# A nanobody loop against the strands and loop of a bacterial mRNA interferase

A surface that mixes hydrocarbon with polar groups poses a problem of compensation: a binder gains by covering nonpolar atoms, but must repay each polar group it strips of water. This site on a bacterial mRNA interferase presents such a mixture, spread over several strands and an adjoining loop. All structures and binding effects described here come from computation, not from experiment.

Target sequence: MPKATRGEIWAVEFDPAVGAEIRKVRPAVVMNARNVGRLPLCIVVPLTDWKPIFADCIWFTEIAPTLENGLTKLSGADAFQVKSFSENRLKQRLGRLADAEVTSIAAAIALCVGHR

Starting nanobody: DVQLVESGGGLVQPGGSLRLSCAASGRTSSIDIMGWFRQAPGKEREFIGAINLSKGMTYYAVSEKGRFTISRDNSKNTLYLQMNSLRPEDTAVYYCAASRPTLSVKSHDFYDYWGQGTLVTVSS

Here is the predicted structure of the unmutated complex.
């Protein structure tokens, strides 16, 4: 049974990290497609404070706070920091994104990996 | 720095009520979030609820189902937790926590300051 499902937001431990990798415990959205892989891994995109300059960055998705997603301020999903690692890094469920936002983040990941 | 001191814990019978207080002092001007957590023996700290001080928004854990209410003093330096219809499973150490602006209030990992806790025991 997967610990988390696609679209859920979790508090995720990103340490240990190297170089410019995101660090510390951060909110992140789970992006795992259904029925992909059987290892206890998750694919996540971290959330950060939204900055107006991110509107010019095609790999960022703007996320407004809602009761369902559990966020308290305007956030950016940084697809360039996408990670695949152990589901044991997932500490606590915080909420869930709307399906449209998850789709936008998936498109941003596709851009980051050069998919046309 | 910010100091948080909880008070109001104690022994209460099932079905009873209790009001906890959290007094904040020090450099409180930077604090945007104040919240309540609890920890039963052998369990992780559990989010109860929080208030965003600048926006006045309150957040509650889904599991508490309206039995608990968070409020604050007009001075914004004291946070309250009103607990009603208490049950033995509410027995825990209750902690006040505070944070600068953060993306989510539900995880203890996002809070910068913590009180020492006040024990609430619910038993007949």

Residues are numbered sequentially along each chain, without an antibody scheme. Each trial is compared with the parent, the best design up to that point.

## CDR3 along the target's Gln92 strand

The first trial, p.Ser107Asp, reduces predicted binding. In the parent, Ser107 of the binder's CDR3 loop hydrogen-bonds to target Gln92. The variant has no reliable modelled position, so the cause must be inferred: a carboxylate is larger than a hydroxyl, cannot donate a hydrogen bond and costs more to dehydrate.

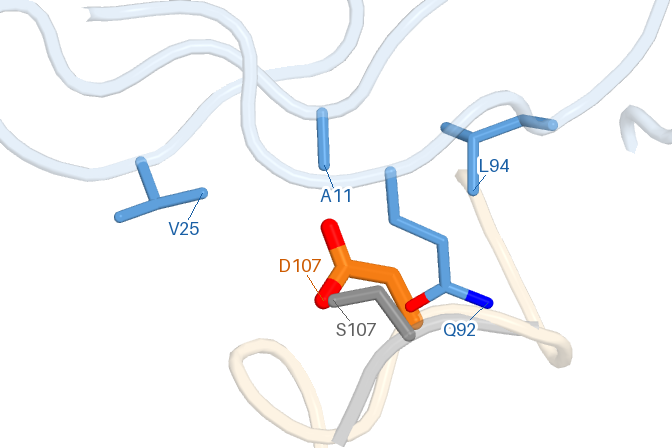
The p.Ser107Asp variant is laid onto the parent's pose near target Gln92 and Leu94, with the old side chain gray, the new one orange and target residues blue. In every panel, a dashed line is a polar contact in that particular model; some don't hold up in repeat predictions, and the text doesn't count them.

With p.Tyr59Thr + p.Lys106Phe, the change is computed to be unfavorable. Binder Tyr59, in CDR2, rests against target Thr72. Binder Lys106 bonds through its backbone to target Gln92, and also lies against target Leu94 and hydrogen-bonds to its backbone. Threonine offers less surface than tyrosine, and phenylalanine lacks a side-chain donor, but the new contacts are uncertain and either could be responsible.

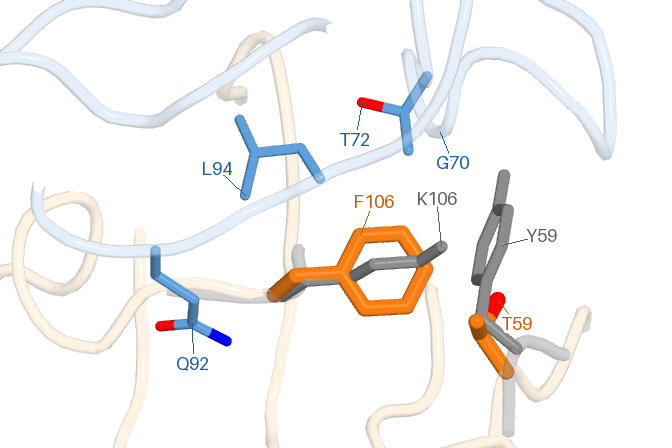
The p.Tyr59Thr + p.Lys106Phe pair is shown with target Gly70, Thr72, Gln92 and Leu94.

The pair p.Lys106Ser + p.Ser107Val is expected to reduce affinity. No dependable arrangement emerges. Serine may fall short of target Leu94, while valine has no hydroxyl to offer target Gln92. The starting design remains the parent.

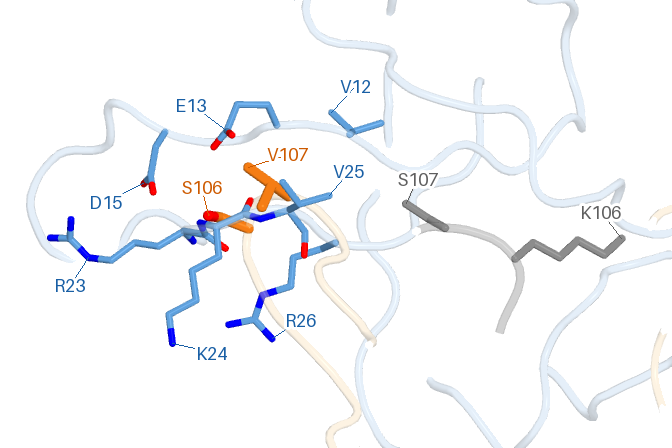
The p.Lys106Ser + p.Ser107Val variant is overlaid on the parent's pose, with target Arg23, Lys24, Val25 and Arg26 among the residues drawn.

## Around the target's Thr72 loop

In the next trial, p.Leu103Asn + p.Lys106Tyr greatly improves predicted binding. Leu103 of CDR3 lies among target Pro27, Leu47, Thr48, Asp49 and Lys73, a partly polar setting. Asparagine gives up that packing, keeps the backbone hydrogen bonds to target Thr72 and adds a bond to target Ser75.

Binder Tyr106 leaves target Leu94 to lie against target Gly70 and Thr72, retaining its backbone bond to Gln92. Nearby, binder Thr102 loses its backbone bond to target Thr72. An amide plausibly suits the serine hydroxyl, and a flat ring can approach glycine closely, but the trial does not separate their contributions. Both substitutions are carried forward.

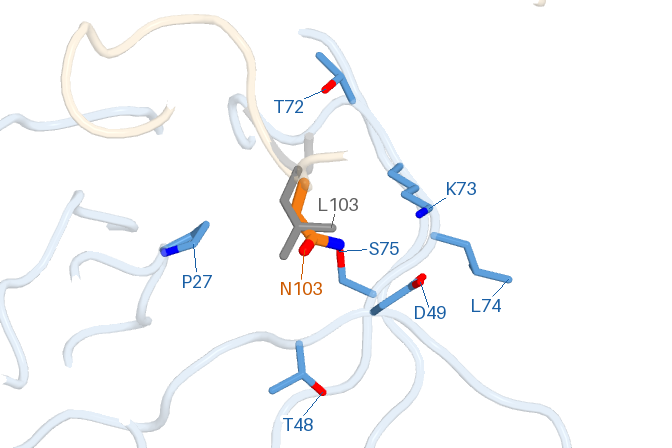
The p.Leu103Asn substitution appears among target Pro27, Thr48, Asp49, Thr72, Lys73 and Ser75.

For p.Asn103Glu + p.Tyr106Gln, the computed effect is strongly unfavorable. The variant cannot be placed with confidence. Glutamate brings extra length and a charge to the position facing target Ser75, and glutamine removes the ring that covers target Gly70 and Thr72. Either may disturb the fit.

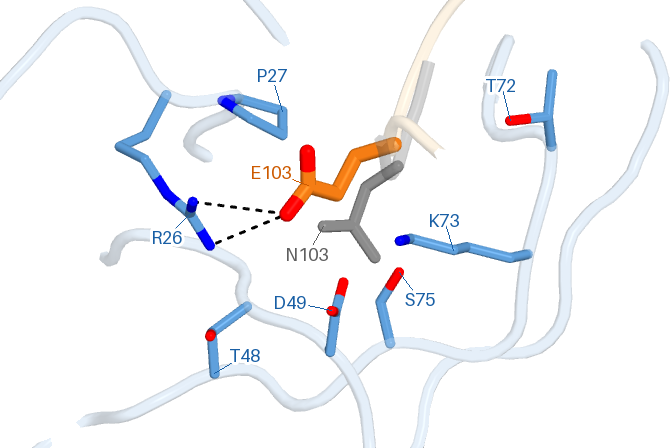
The p.Asn103Glu substitution is drawn with target Pro27, Asp49, Thr72 and Ser75.

## The Val25 patch, Ser75 and the periphery

The substitution p.Asp109Ile leaves predicted binding essentially unchanged. Asp109 of CDR3 contacts target Val25 and Lys91 and forms a salt bridge with the lysine. Isoleucine keeps both packing contacts without the charge pair, and binder Tyr106 loses its backbone bond to target Gln92. Nonpolar contact may offset these losses. The parent keeps aspartate.

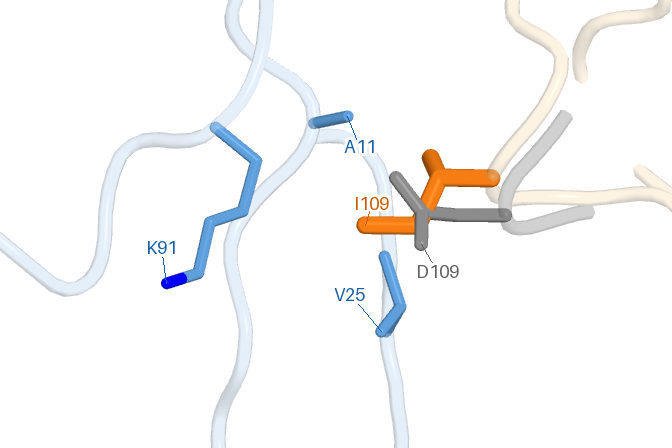
The p.Asp109Ile substitution is shown beside target Ala11, Val25 and Lys91.

On its own, p.Asn103Asp is expected to reduce affinity sharply. Aspartate has nearly the shape of the asparagine that bonds to target Ser75, yet it yields no trustworthy complex. This points to chemistry more than size: the amide donor disappears, and a negative charge arrives in the neighborhood of target Asp49.

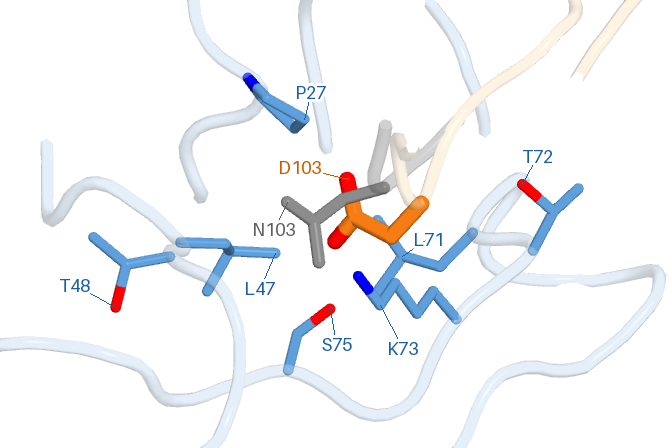
The p.Asn103Asp variant is superposed on the parent's pose near target Pro27, Thr48, Thr72 and Ser75.

A change in CDR2, p.Thr58Ile, is computed to be favorable. Neither side chain makes a persistent contact with the target, so the interface contacts do not explain the gain. Ile58 joins the parent.

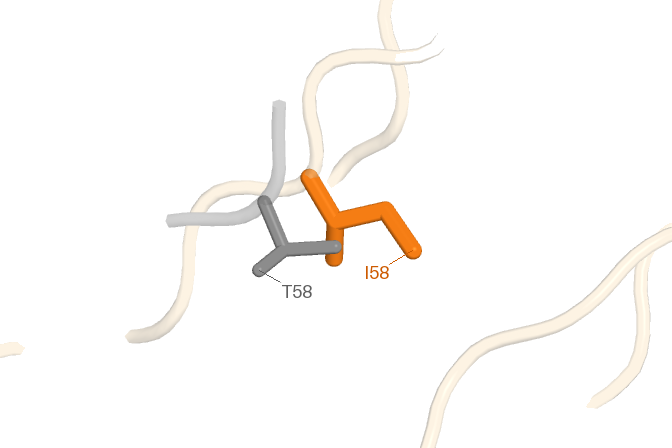
The p.Thr58Ile substitution is shown with no target residue near enough to draw.

With p.Arg100Leu + p.Phe110Ser, predicted binding is greatly reduced. Arg100 of CDR3 sits near the like charge of target Lys24, so removing it could relieve repulsion. Binder Phe110, however, covers target Ala11, Val25, Arg26, Pro27 and Leu94, a largely nonpolar patch that serine could hardly span. Loss of the ring is the likelier cause, although the substitutions come together and the variant's geometry is unresolved.

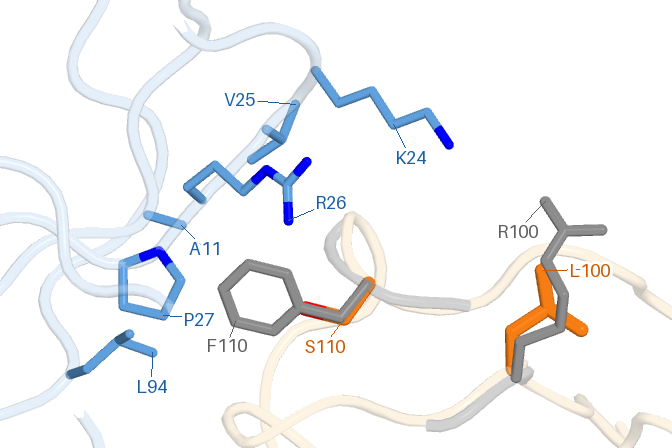
The p.Arg100Leu + p.Phe110Ser variant is laid onto the parent's pose with target Ala11, Lys24, Val25, Pro27 and Leu94.

The trial of p.Asp109Leu is expected to enhance affinity. Leucine gives up the salt bridge but stays against target Val25 and Lys91, whose long methylene chain can serve as a nonpolar surface. The backbone bond from binder Tyr106 to target Gln92 is again lost. Isoleucine has the same contacts without a predicted gain, so hydrophobicity alone is an insufficient explanation. Leucine's branching may fit better, though the two parents also differ at position 58. Leu109 is carried forward.

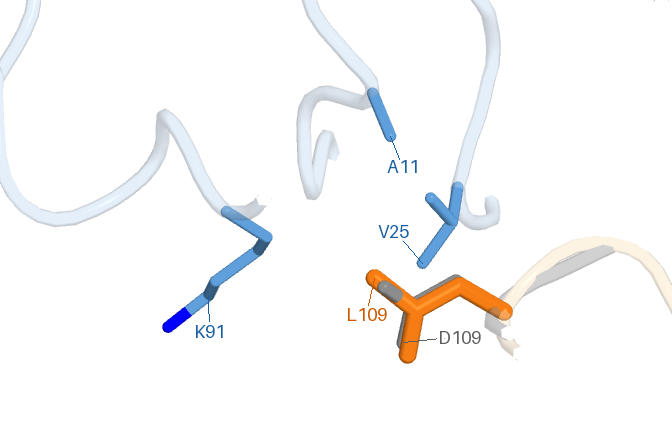
The p.Asp109Leu substitution appears next to target Ala11, Val25 and Lys91.

## CDR3 between the target's loop and strands

Introducing p.Val105His greatly reduces predicted binding. Binder Val105 leans on target Thr72. Histidine keeps that contact and adds a backbone hydrogen bond to the same residue, while binder Asn103 gains packing against target Pro27. These contacts do not account for the loss, although the larger, more polar ring may be costly to accommodate.

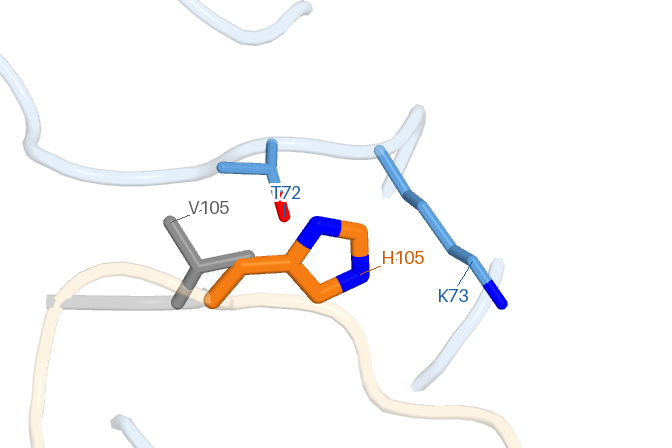
The p.Val105His substitution is drawn beside target Thr72 and Lys73.

Tried on the present parent, p.Ser107Asp is computed to be strongly unfavorable. The parent's serine still bonds to target Gln92, and the aspartate variant again lacks a well-defined placement. The intervening substitutions apparently have not made this position receptive to a carboxylate.

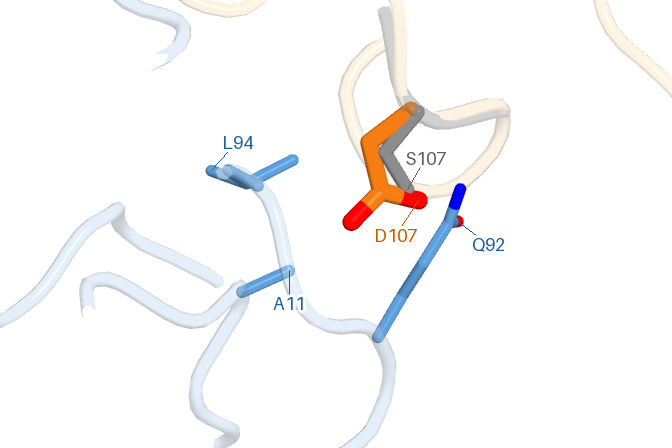
The p.Ser107Asp variant is overlaid on the current parent's pose near target Ala11, Gln92 and Leu94.

After p.Thr102Val, predicted binding is about the same. Both of these similarly shaped side chains only graze target Thr72 and Lys73, which suggests that the hydroxyl contributes little here. The parent retains threonine.

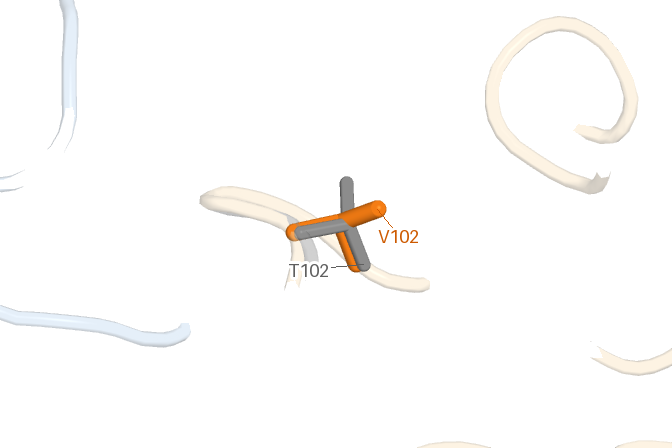
The p.Thr102Val substitution is shown without target residues, none being close enough to draw.

Together, p.Ser107Gly + p.Phe110Leu are expected to reduce affinity. Glycine loses the bond to target Gln92 and merely brushes that residue and Leu94, although binder His108 gains a backbone bond to Gln92. Leucine still covers target Ala11, Val25, Arg26 and Pro27 but no longer reaches Leu94. Either the missing hydroxyl or the smaller nonpolar surface could explain the decline.

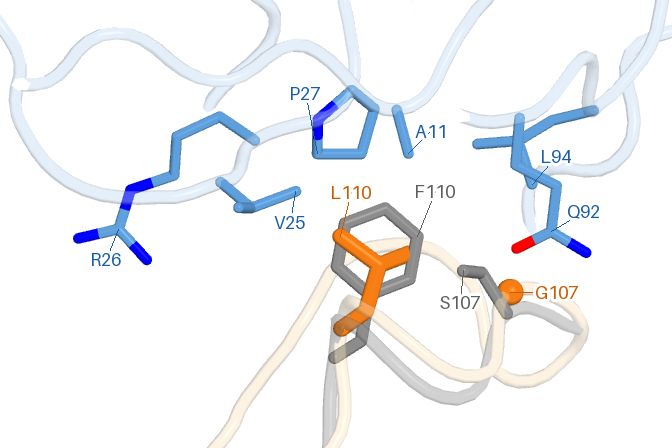
The p.Ser107Gly + p.Phe110Leu pair appears with target Ala11, Val25, Arg26, Pro27, Gln92 and Leu94.

The combination p.Ser104Gly + p.Ser107Thr brings a large reduction in predicted binding. In the parent, Ser104 bonds to the backbone of target Gly70 and Ser107 to target Gln92, linking CDR3 to both loop and strand. The variant's contacts cannot be assigned reliably. Glycine removes a hydroxyl and may loosen CDR3, whereas threonine keeps its hydroxyl but adds a methyl group that could crowd it.

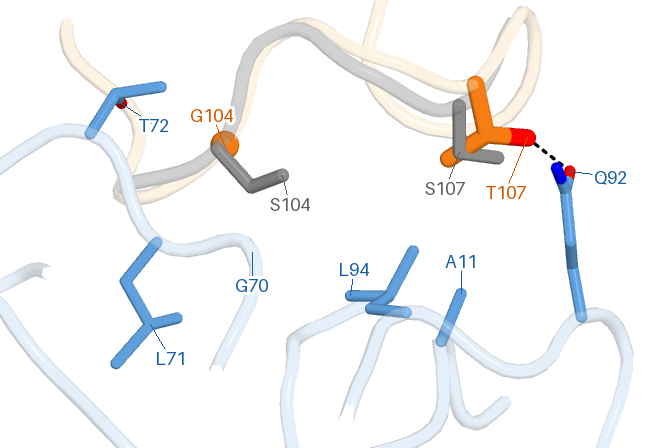
The p.Ser104Gly + p.Ser107Thr variant is superposed on the parent's pose with target Gly70, Thr72, Gln92 and Leu94.

For p.Asn103Met + p.Ser104Tyr, the result is computed to be highly unfavorable. Methionine keeps the backbone bonds to target Thr72 and contacts target Pro27, Leu47, Thr48 and Lys73, but forfeits the bond to Ser75. Tyrosine moves its hydrogen bond from the backbone of target Gly70 to that of Asn69 and spreads over target Ile9, Pro27, Gly70, Leu71 and Leu94. Meanwhile, binder Leu109 loses contact with target Lys91. The added bulk may shift CDR3 at a cost that the new packing cannot repay.

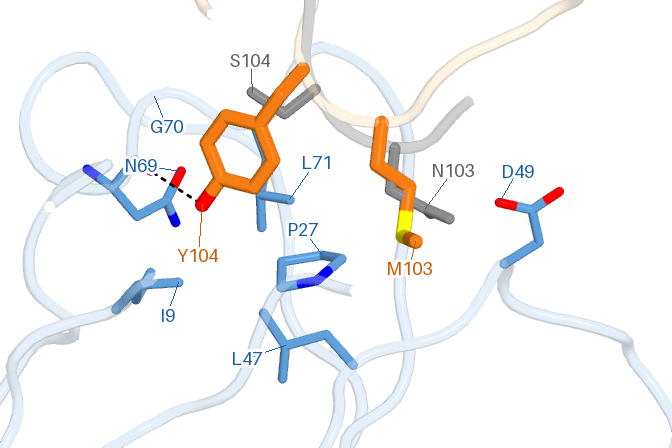
The p.Asn103Met + p.Ser104Tyr pair is drawn among target Ile9, Pro27, Leu47, Asn69, Gly70 and Leu71.

## The interface as a whole

The best design carries p.Thr58Ile + p.Leu103Asn + p.Lys106Tyr + p.Asp109Leu. Its predicted binding is greatly improved over the start, and its interface is modelled with moderate confidence.

Final sequence: DVQLVESGGGLVQPGGSLRLSCAASGRTSSIDIMGWFRQAPGKEREFIGAINLSKGMIYYAVSEKGRFTISRDNSKNTLYLQMNSLRPEDTAVYYCAASRPTNSVYSHLFYDYWGQGTLVTVSS

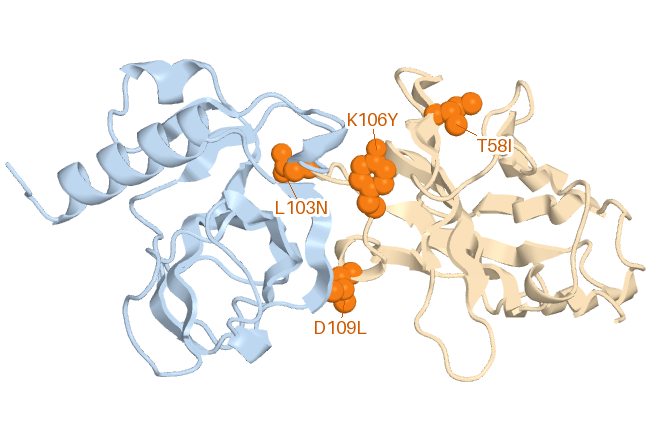
The final complex shows the target in pale blue and the binder in pale orange, with side chains that differ from the start as orange spheres.

The predictions favor a CDR3 that combines small, neutral hydrogen-bonding groups with well-placed nonpolar surface. Binder Asn103 engages target Ser75 and Thr72, binder Ser104 the backbone of target Gly70, and binder Ser107 target Gln92. Around them, binder Tyr59, Val105 and Tyr106 cover target Thr72, while Phe110 spans the target's patch from Ala11 to Leu94. Leucine at binder position 109 is preferred to a salt-bridging aspartate, and isoleucine at 58 is favored for reasons the contacts leave open. Support for binder positions 59, 104, 106 and 110 comes only from paired substitutions.

The same predictions argue against aspartate at binder position 103 or 107 and histidine at 105. With less certainty, they also disfavor shrinking the aromatic side chains or adding bulk at 103 and 104, even when that bulk touches more of the target.